The starting design is an 85-residue minibinder that lays two helices against its target, sporulation initiation phosphotransferase F, a bacterial protein.

Target: MRGKNQAVLVVDDCQGILDTLETILGDDFQVMVALNATRAMKILSRVTPAMIFLDCMMPGFNGFQLLREIKQMSIESKIVVITASIFDEILEEIDWLGVDGLVQKPFDVSQIIDVTEKLMLQAS

Starting design: PSIEQRITRAIQRILNSVLEVYKIARQIPSNLFEEVKEIVREKNTEFDAAEAAGDYEEMLRVAEKYAPRMEALLEKAKALLAAAQ

Backbone model:
Amino acid sequence: MRGKNQAVLVVDDCQGILDTLETILGDDFQVMVALNATRAMKILSRVTPAMIFLDCMMPGFNGFQLLREIKQMSIESKIVVITASIFDEILEEIDWLGVDGLVQKPFDVSQIIDVTEKLMLQAS
Amino acid sequence: PSIEQRITRAIQRILNSVLEVYKIARQIPSNLFEEVKEIVREKNTEFDAAEAAGDYEEMLRVAEKYAPRMEALLEKAKALLAAAQ
Repeated sequence: MRGKNQAVLVVDDCQGILDTLETILGDDFQVMVALNATRAMKILSRVTPAMIFLDCMMPGFNGFQLLREIKQMSIESKIVVITASIFDEILEEIDWLGVDGLVQKPFDVSQIIDVTEKLMLQAS
Repeated sequence: PSIEQRITRAIQRILNSVLEVYKIARQIPSNLFEEVKEIVREKNTEFDAAEAAGDYEEMLRVAEKYAPRMEALLEKAKALLAAAQ
């Protein structure tokens, strides 16, 4: 079920979050990381990951703009938004864009594993 | 599980239900979007106050209060969708 050769992209401006998700997922996936939108888009121009974890609430970085750009690429990646806070603006953007999962920080290992397994079972 | 894990698990129940309600709300005319936002605002008001106070037991109580409320809204949404078909 888990694709050992499948790629996951993690986009967050906090290196600690990137390191944490790489540790959680790295045994089962090829984890690619990006600290910013430019790096994320460069990776996406070359690789279509099975999943993208994206923080839309990064200070000084508009993750919703990146999410919109990803949706415009019409790729089949599952998209999970990870965010420190849930409020009306986020809910409206998530509704408009249609993301596959939503996780609030702080999160634990089991939350990441559970959402990953759920979404990878839906793939096909 | 630790109290922190119980809090995050209850919050995740809320978020999972929000996404499912939104999937239904796109399909039918309804007040479901506004109902989700109102529950989230109420939860945030109480939860943010508890978090600012460092009161983990209150954070848990709030999360466990609002998770069933959002799940009940999901059940309402499912019933509305079934009636519209």

On the binder's first helix, Leu15 and Leu19 rest along a target strand running from Gly101 to Gln104, while Gln12 hydrogen-bonds to the target's Leu102 backbone and Gln111. The binder's second helix meets the target helix bearing Asp88 and Leu91. All structures and binding effects here are computed, not measured. Each variant is compared with its parent, the best design so far.

## Variant 1: T8R

T8R, early in the first helix, is predicted to stabilize the complex. Thr8 only grazes the target, whereas arginine packs against the target's Phe107 and forms a salt bridge with Asp108. Its length and positive charge probably suit this acidic loop, although the binder's Ile11 loosens against target Gln104. The edit is kept.

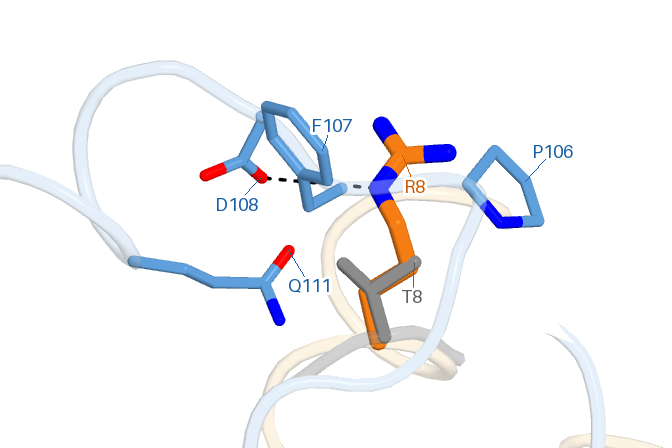
T8R beside target Pro106, Phe107, Asp108 and Gln111, with the old side chain gray, the new one orange and target residues blue. The close-ups each come from a single predicted structure, whose polar contacts are dashed; the discussion ignores those that don't recur across predictions.

## Variant 2: I11Q

With I11Q, one turn along, the modelled interface deteriorates. Both side chains merely brush target Gln104, so the contacts do not explain the loss. Ile11 stays.

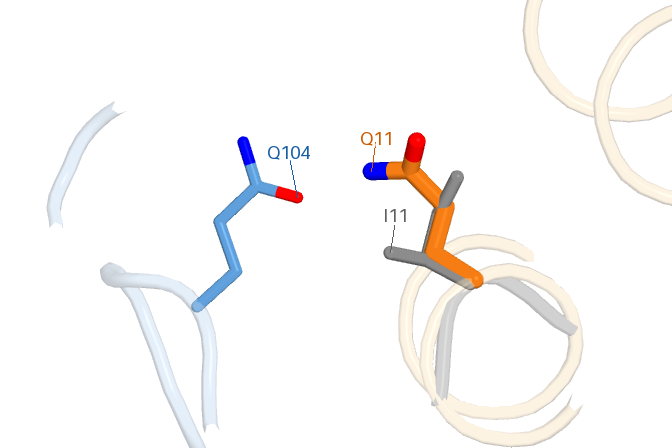
I11Q near target Gln104.

## Variant 3: L19Y, Y22N and F33K

Together, L19Y and Y22N in the first helix and F33K in the second are predicted to destabilize the complex severely. In the parent, Leu19 covers target Gly101 and Leu102, Tyr22 lies against Leu91, Ile94 and Asp95, and Phe33 also meets Asp95. The variant has no reliable placement, and this comparison cannot apportion the blame. The parent stands.

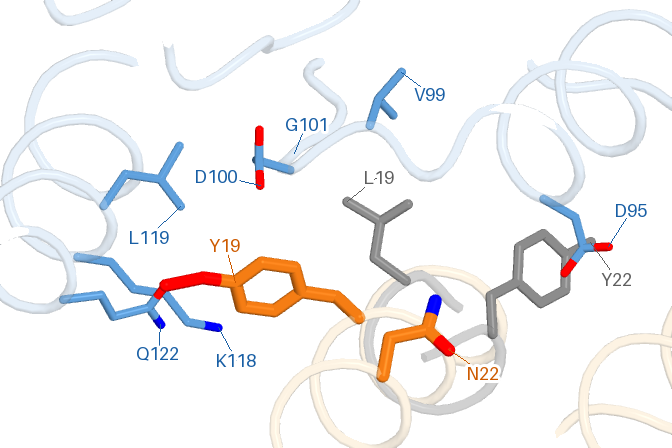
L19Y and Y22N with target residues including Asp95, Val99 and Gly101.

## Variant 4: R8A

The predicted effect of R8A is negative. Alanine gives up the packing on target Phe107 and the salt bridge to Asp108. The binder's Gln5 and Arg9 engage Asp108 instead, but apparently cannot compensate, and its Arg26 loses a hydrogen bond to the target's Asp95 backbone. Arg8 remains.

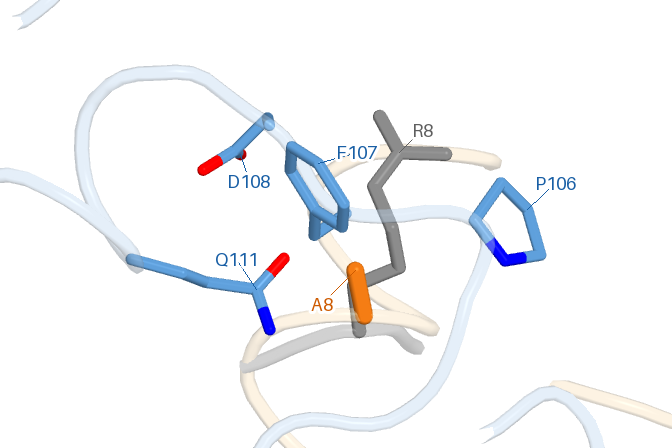
R8A beside target Pro106, Phe107, Asp108 and Gln111.

## Variant 5: Q12N

Q12N makes the modelled interface deteriorate sharply. From the first helix, glutamine hydrogen-bonds to both the target's Leu102 backbone and Gln111; asparagine only skims Gln111. It offers the same amide on a chain one carbon shorter, which suggests that reach is critical. Gln12 is retained.

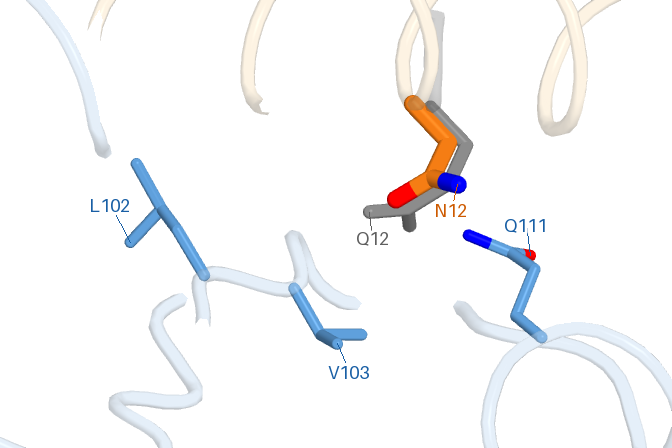
Q12N with target Leu102, Val103 and Gln111.

## Variant 6: Y22F

With Y22F, the modelled interface improves. Both rings pack against target Leu91, Ile94 and Asp95, so the contacts give no direct explanation. Possibly this partly hydrophobic patch prefers a ring without a hydroxyl, which is costly to bury unpaired. Phe22 joins Arg8 in the parent.

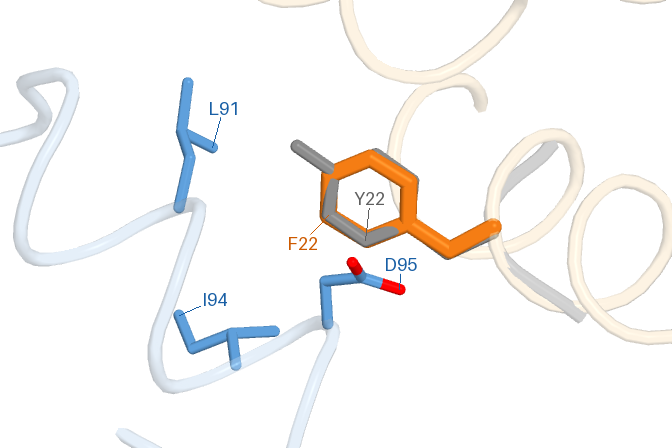
Y22F against target Leu91, Ile94 and Asp95.

## Variant 7: K43F

K43F, in the second helix, has a negative predicted effect. Lysine only just reaches target Gln104, and phenylalanine finds no lasting partner. The edit may simply expose a hydrophobic ring to water, and it is dropped.

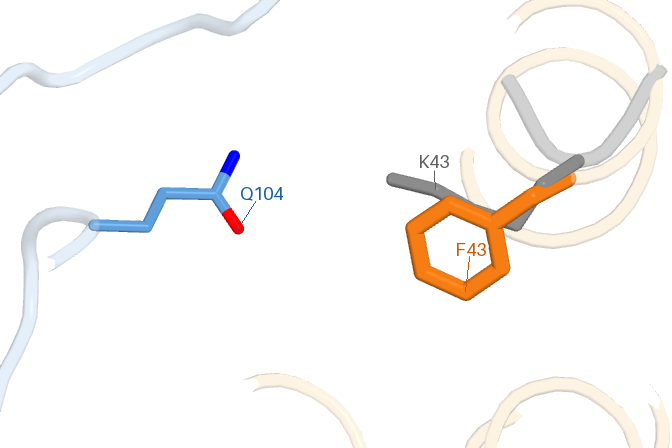
K43F near target Gln104.

## Variant 8: R26L

R26L, late in the first helix, is predicted to destabilize the complex greatly. Leucine packs on target Trp96 and Leu97 but cannot supply arginine's hydrogen bond to the Asp95 backbone. The binder's Phe22, Phe33 and Lys37 also lose packing, so that bond may help seat this end of the interface. Arg26 stays.

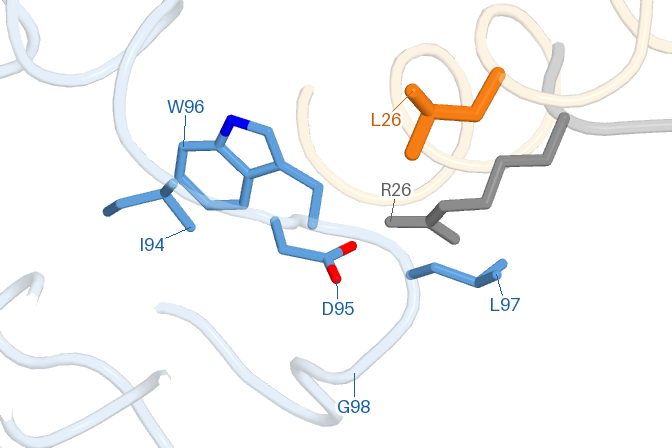
R26L beside the target stretch from Ile94 to Gly98.

## Variant 9: L19Y

On its own, L19Y has a strongly negative predicted effect. Leucine fits against target Val99, Gly101 and Leu102, while the tyrosine variant cannot be placed with confidence. A large ring probably lacks room where the helix passes so near the strand. This edit alone could account for the outcome of variant 3, and it is discarded.

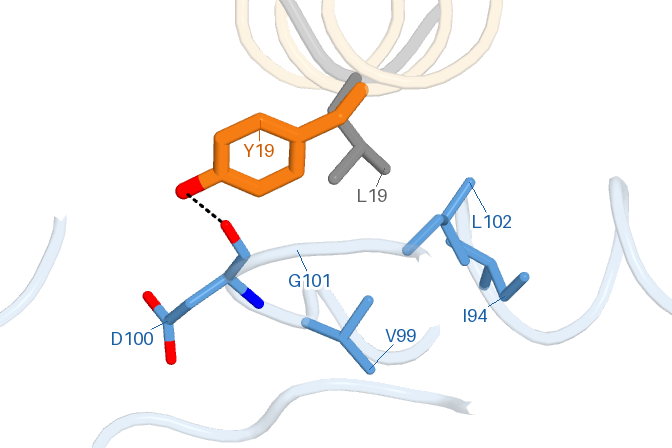
L19Y with target Ile94 and Val99 through Leu102.

## Variant 10: L19V, V40I and N44L

L19V in the first helix, combined with V40I and N44L in the second, is predicted to stabilize the complex. The binder shifts, and Val19 sits on target Asp100, Gly101 and Leu102. Ile40 extends valine's contact with target Leu91 to Phe87 and Ile90, while Leu44 trades asparagine's hydrogen bond to the Ile86 backbone for packing on Phe87.

The binder's Ile11, Ile14 and Leu15 also gather around target Phe87, although Leu15 leaves Gln104, and Phe22 leaves Leu91 and Ile94. Enclosing that aromatic ring in hydrophobic side chains plausibly drives the gain, but no single edit can be credited. All three carry forward.

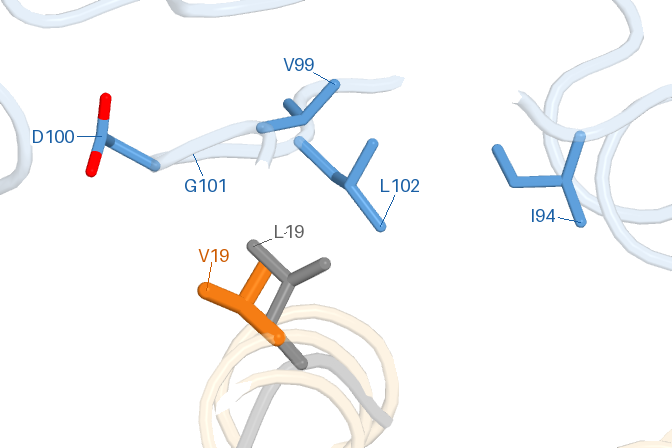
L19V with target Ile94 and Val99 through Leu102.

## Variant 11: F33Y

The modelled interface deteriorates with F33Y. In the shifted parent, Phe33 has no persistent target contact. Tyrosine packs on target Leu91, Glu92 and Asp95 and hydrogen-bonds to the Glu92 backbone. These additions leave the loss unexplained, a reminder that more contact need not mean a better design. Phe33 remains.

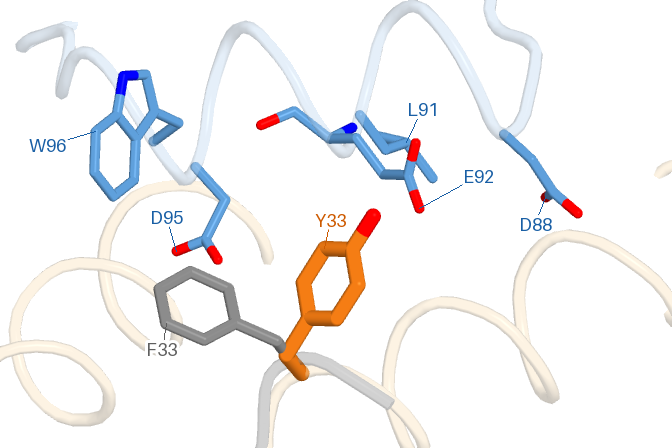
F33Y near target Leu91, Glu92 and Asp95.

## Variant 12: D55N

D55N, in a binder loop, has an essentially neutral predicted effect. Neither residue engages the target, so removing the charge probably matters little to the interface. The parent is unchanged.

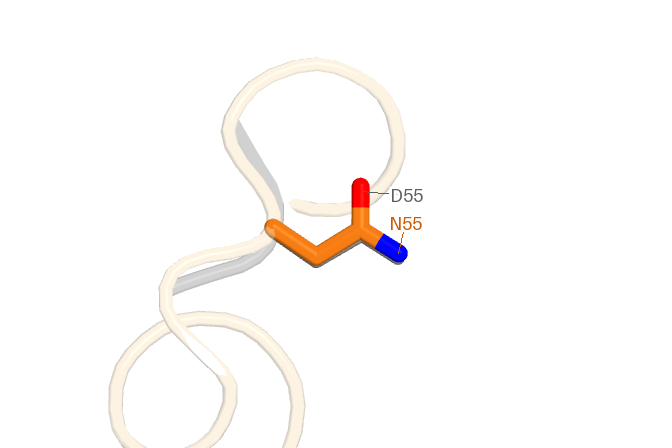
D55N, with no target residue close enough to draw.

## Variant 13: E20L

E20L, in the first helix, is predicted to destabilize the complex. Glutamate forms a salt bridge with target Lys118, whereas leucine makes no stable contact, and the binder's Val18 slips off target Leu102. Losing the charge pair is the likely cost, so Glu20 stays.

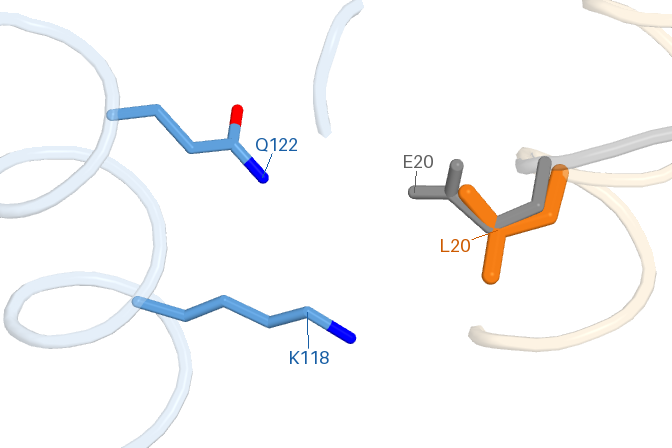
E20L near target Lys118 and Gln122.

## Variant 14: V19P

For V19P, the predicted effect is strongly negative. Proline touches the same target residues as valine, but the binder moves: Arg8 loses its salt bridge to target Asp108, and Ile11 and Ile14 come away from Phe87. Proline lacks the backbone NH that a helix needs, so it may distort this one. Val19 is retained.

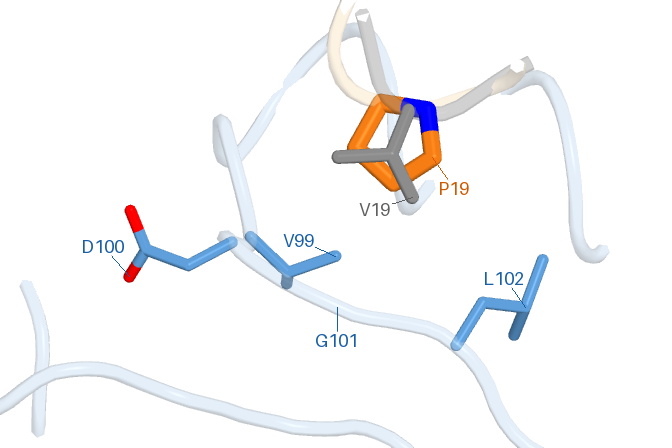
V19P against target Val99 through Leu102.

## Variant 15: F22M

F22M leaves the modelled interface about the same. Phenylalanine now packs on target Ile90, while methionine only brushes Ile90 and Trp96. The ring seems to contribute little in this pose, but without a gain the parent keeps it.

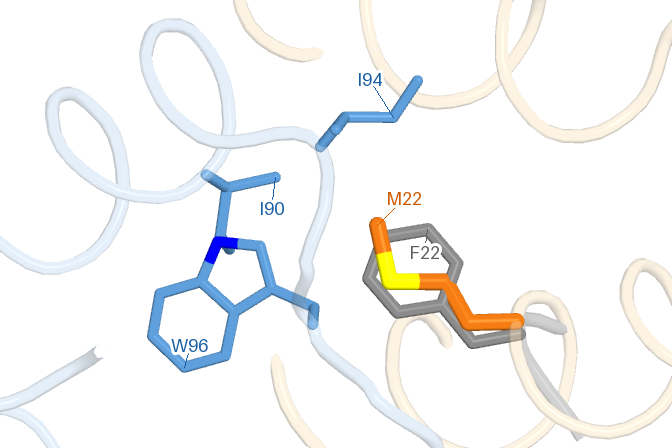
F22M near target Ile90, Ile94 and Trp96.

## Variant 16: F22M, F33W and I40P

Combining F22M, F33W and I40P is predicted to destabilize the complex heavily. Met22 meets target Ile94 and Asp95, and Trp33 also reaches Asp95. Pro40, however, loses isoleucine's hold on target Phe87, Ile90 and Leu91, and the binder's Ile11, Ile14 and Leu15 leave Phe87 too. Since F22M alone is neutral, proline in the second helix is the leading suspect, though its effect is not separated from tryptophan's. The parent stands.

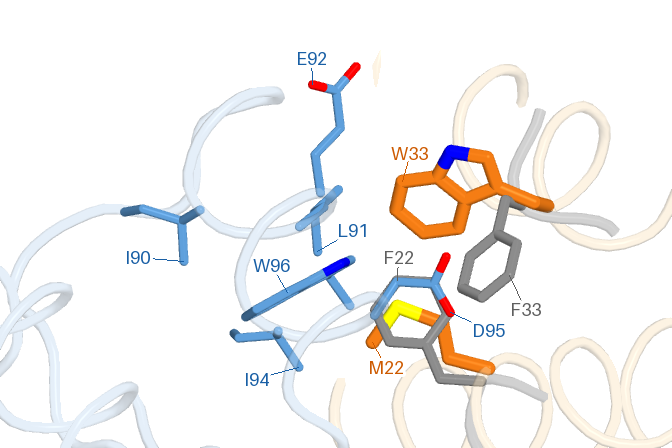
F22M and F33W with target residues including Ile90, Ile94 and Asp95.

## What this target wants

The best design is variant 10, carrying T8R, L19V, Y22F, V40I and N44L. Its modelled interface is confident and greatly improved over the start.

Final design: PSIEQRIRRAIQRILNSVVEVFKIARQIPSNLFEEVKEIIREKLTEFDAAEAAGDYEEMLRVAEKYAPRMEALLEKAKALLAAAQ

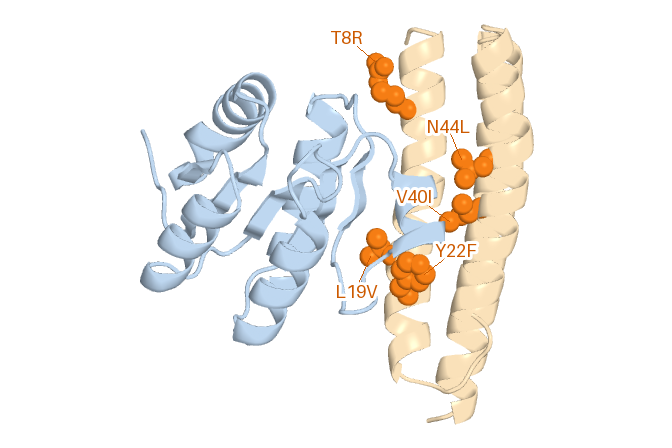
The final complex, with the target pale blue, the binder pale orange and side chains that differ from the start as orange spheres.

The predictions favor a hydrophobic center, with aliphatic side chains at binder positions 11, 14, 15, 40 and 44 surrounding target Phe87, and a modestly sized one at 19 against the strand. Position 22 does better with phenylalanine than tyrosine in the earlier pose, and accepts methionine in the final one.

Around that center, they favor polar side chains with sufficient reach: binder Arg8 for target Asp108, Gln12 for the Leu102 backbone and Gln111, and Glu20 for Lys118. The binder's Arg26 is also worth keeping, though it is tested only before the shift and finally rests on target Gly98.

The predictions argue against tyrosine at binder positions 19 or 33, proline within the contacting helices, shortening Arg8 or Gln12, and hydrophobic replacements for the charged residues at 20, 26 and 43.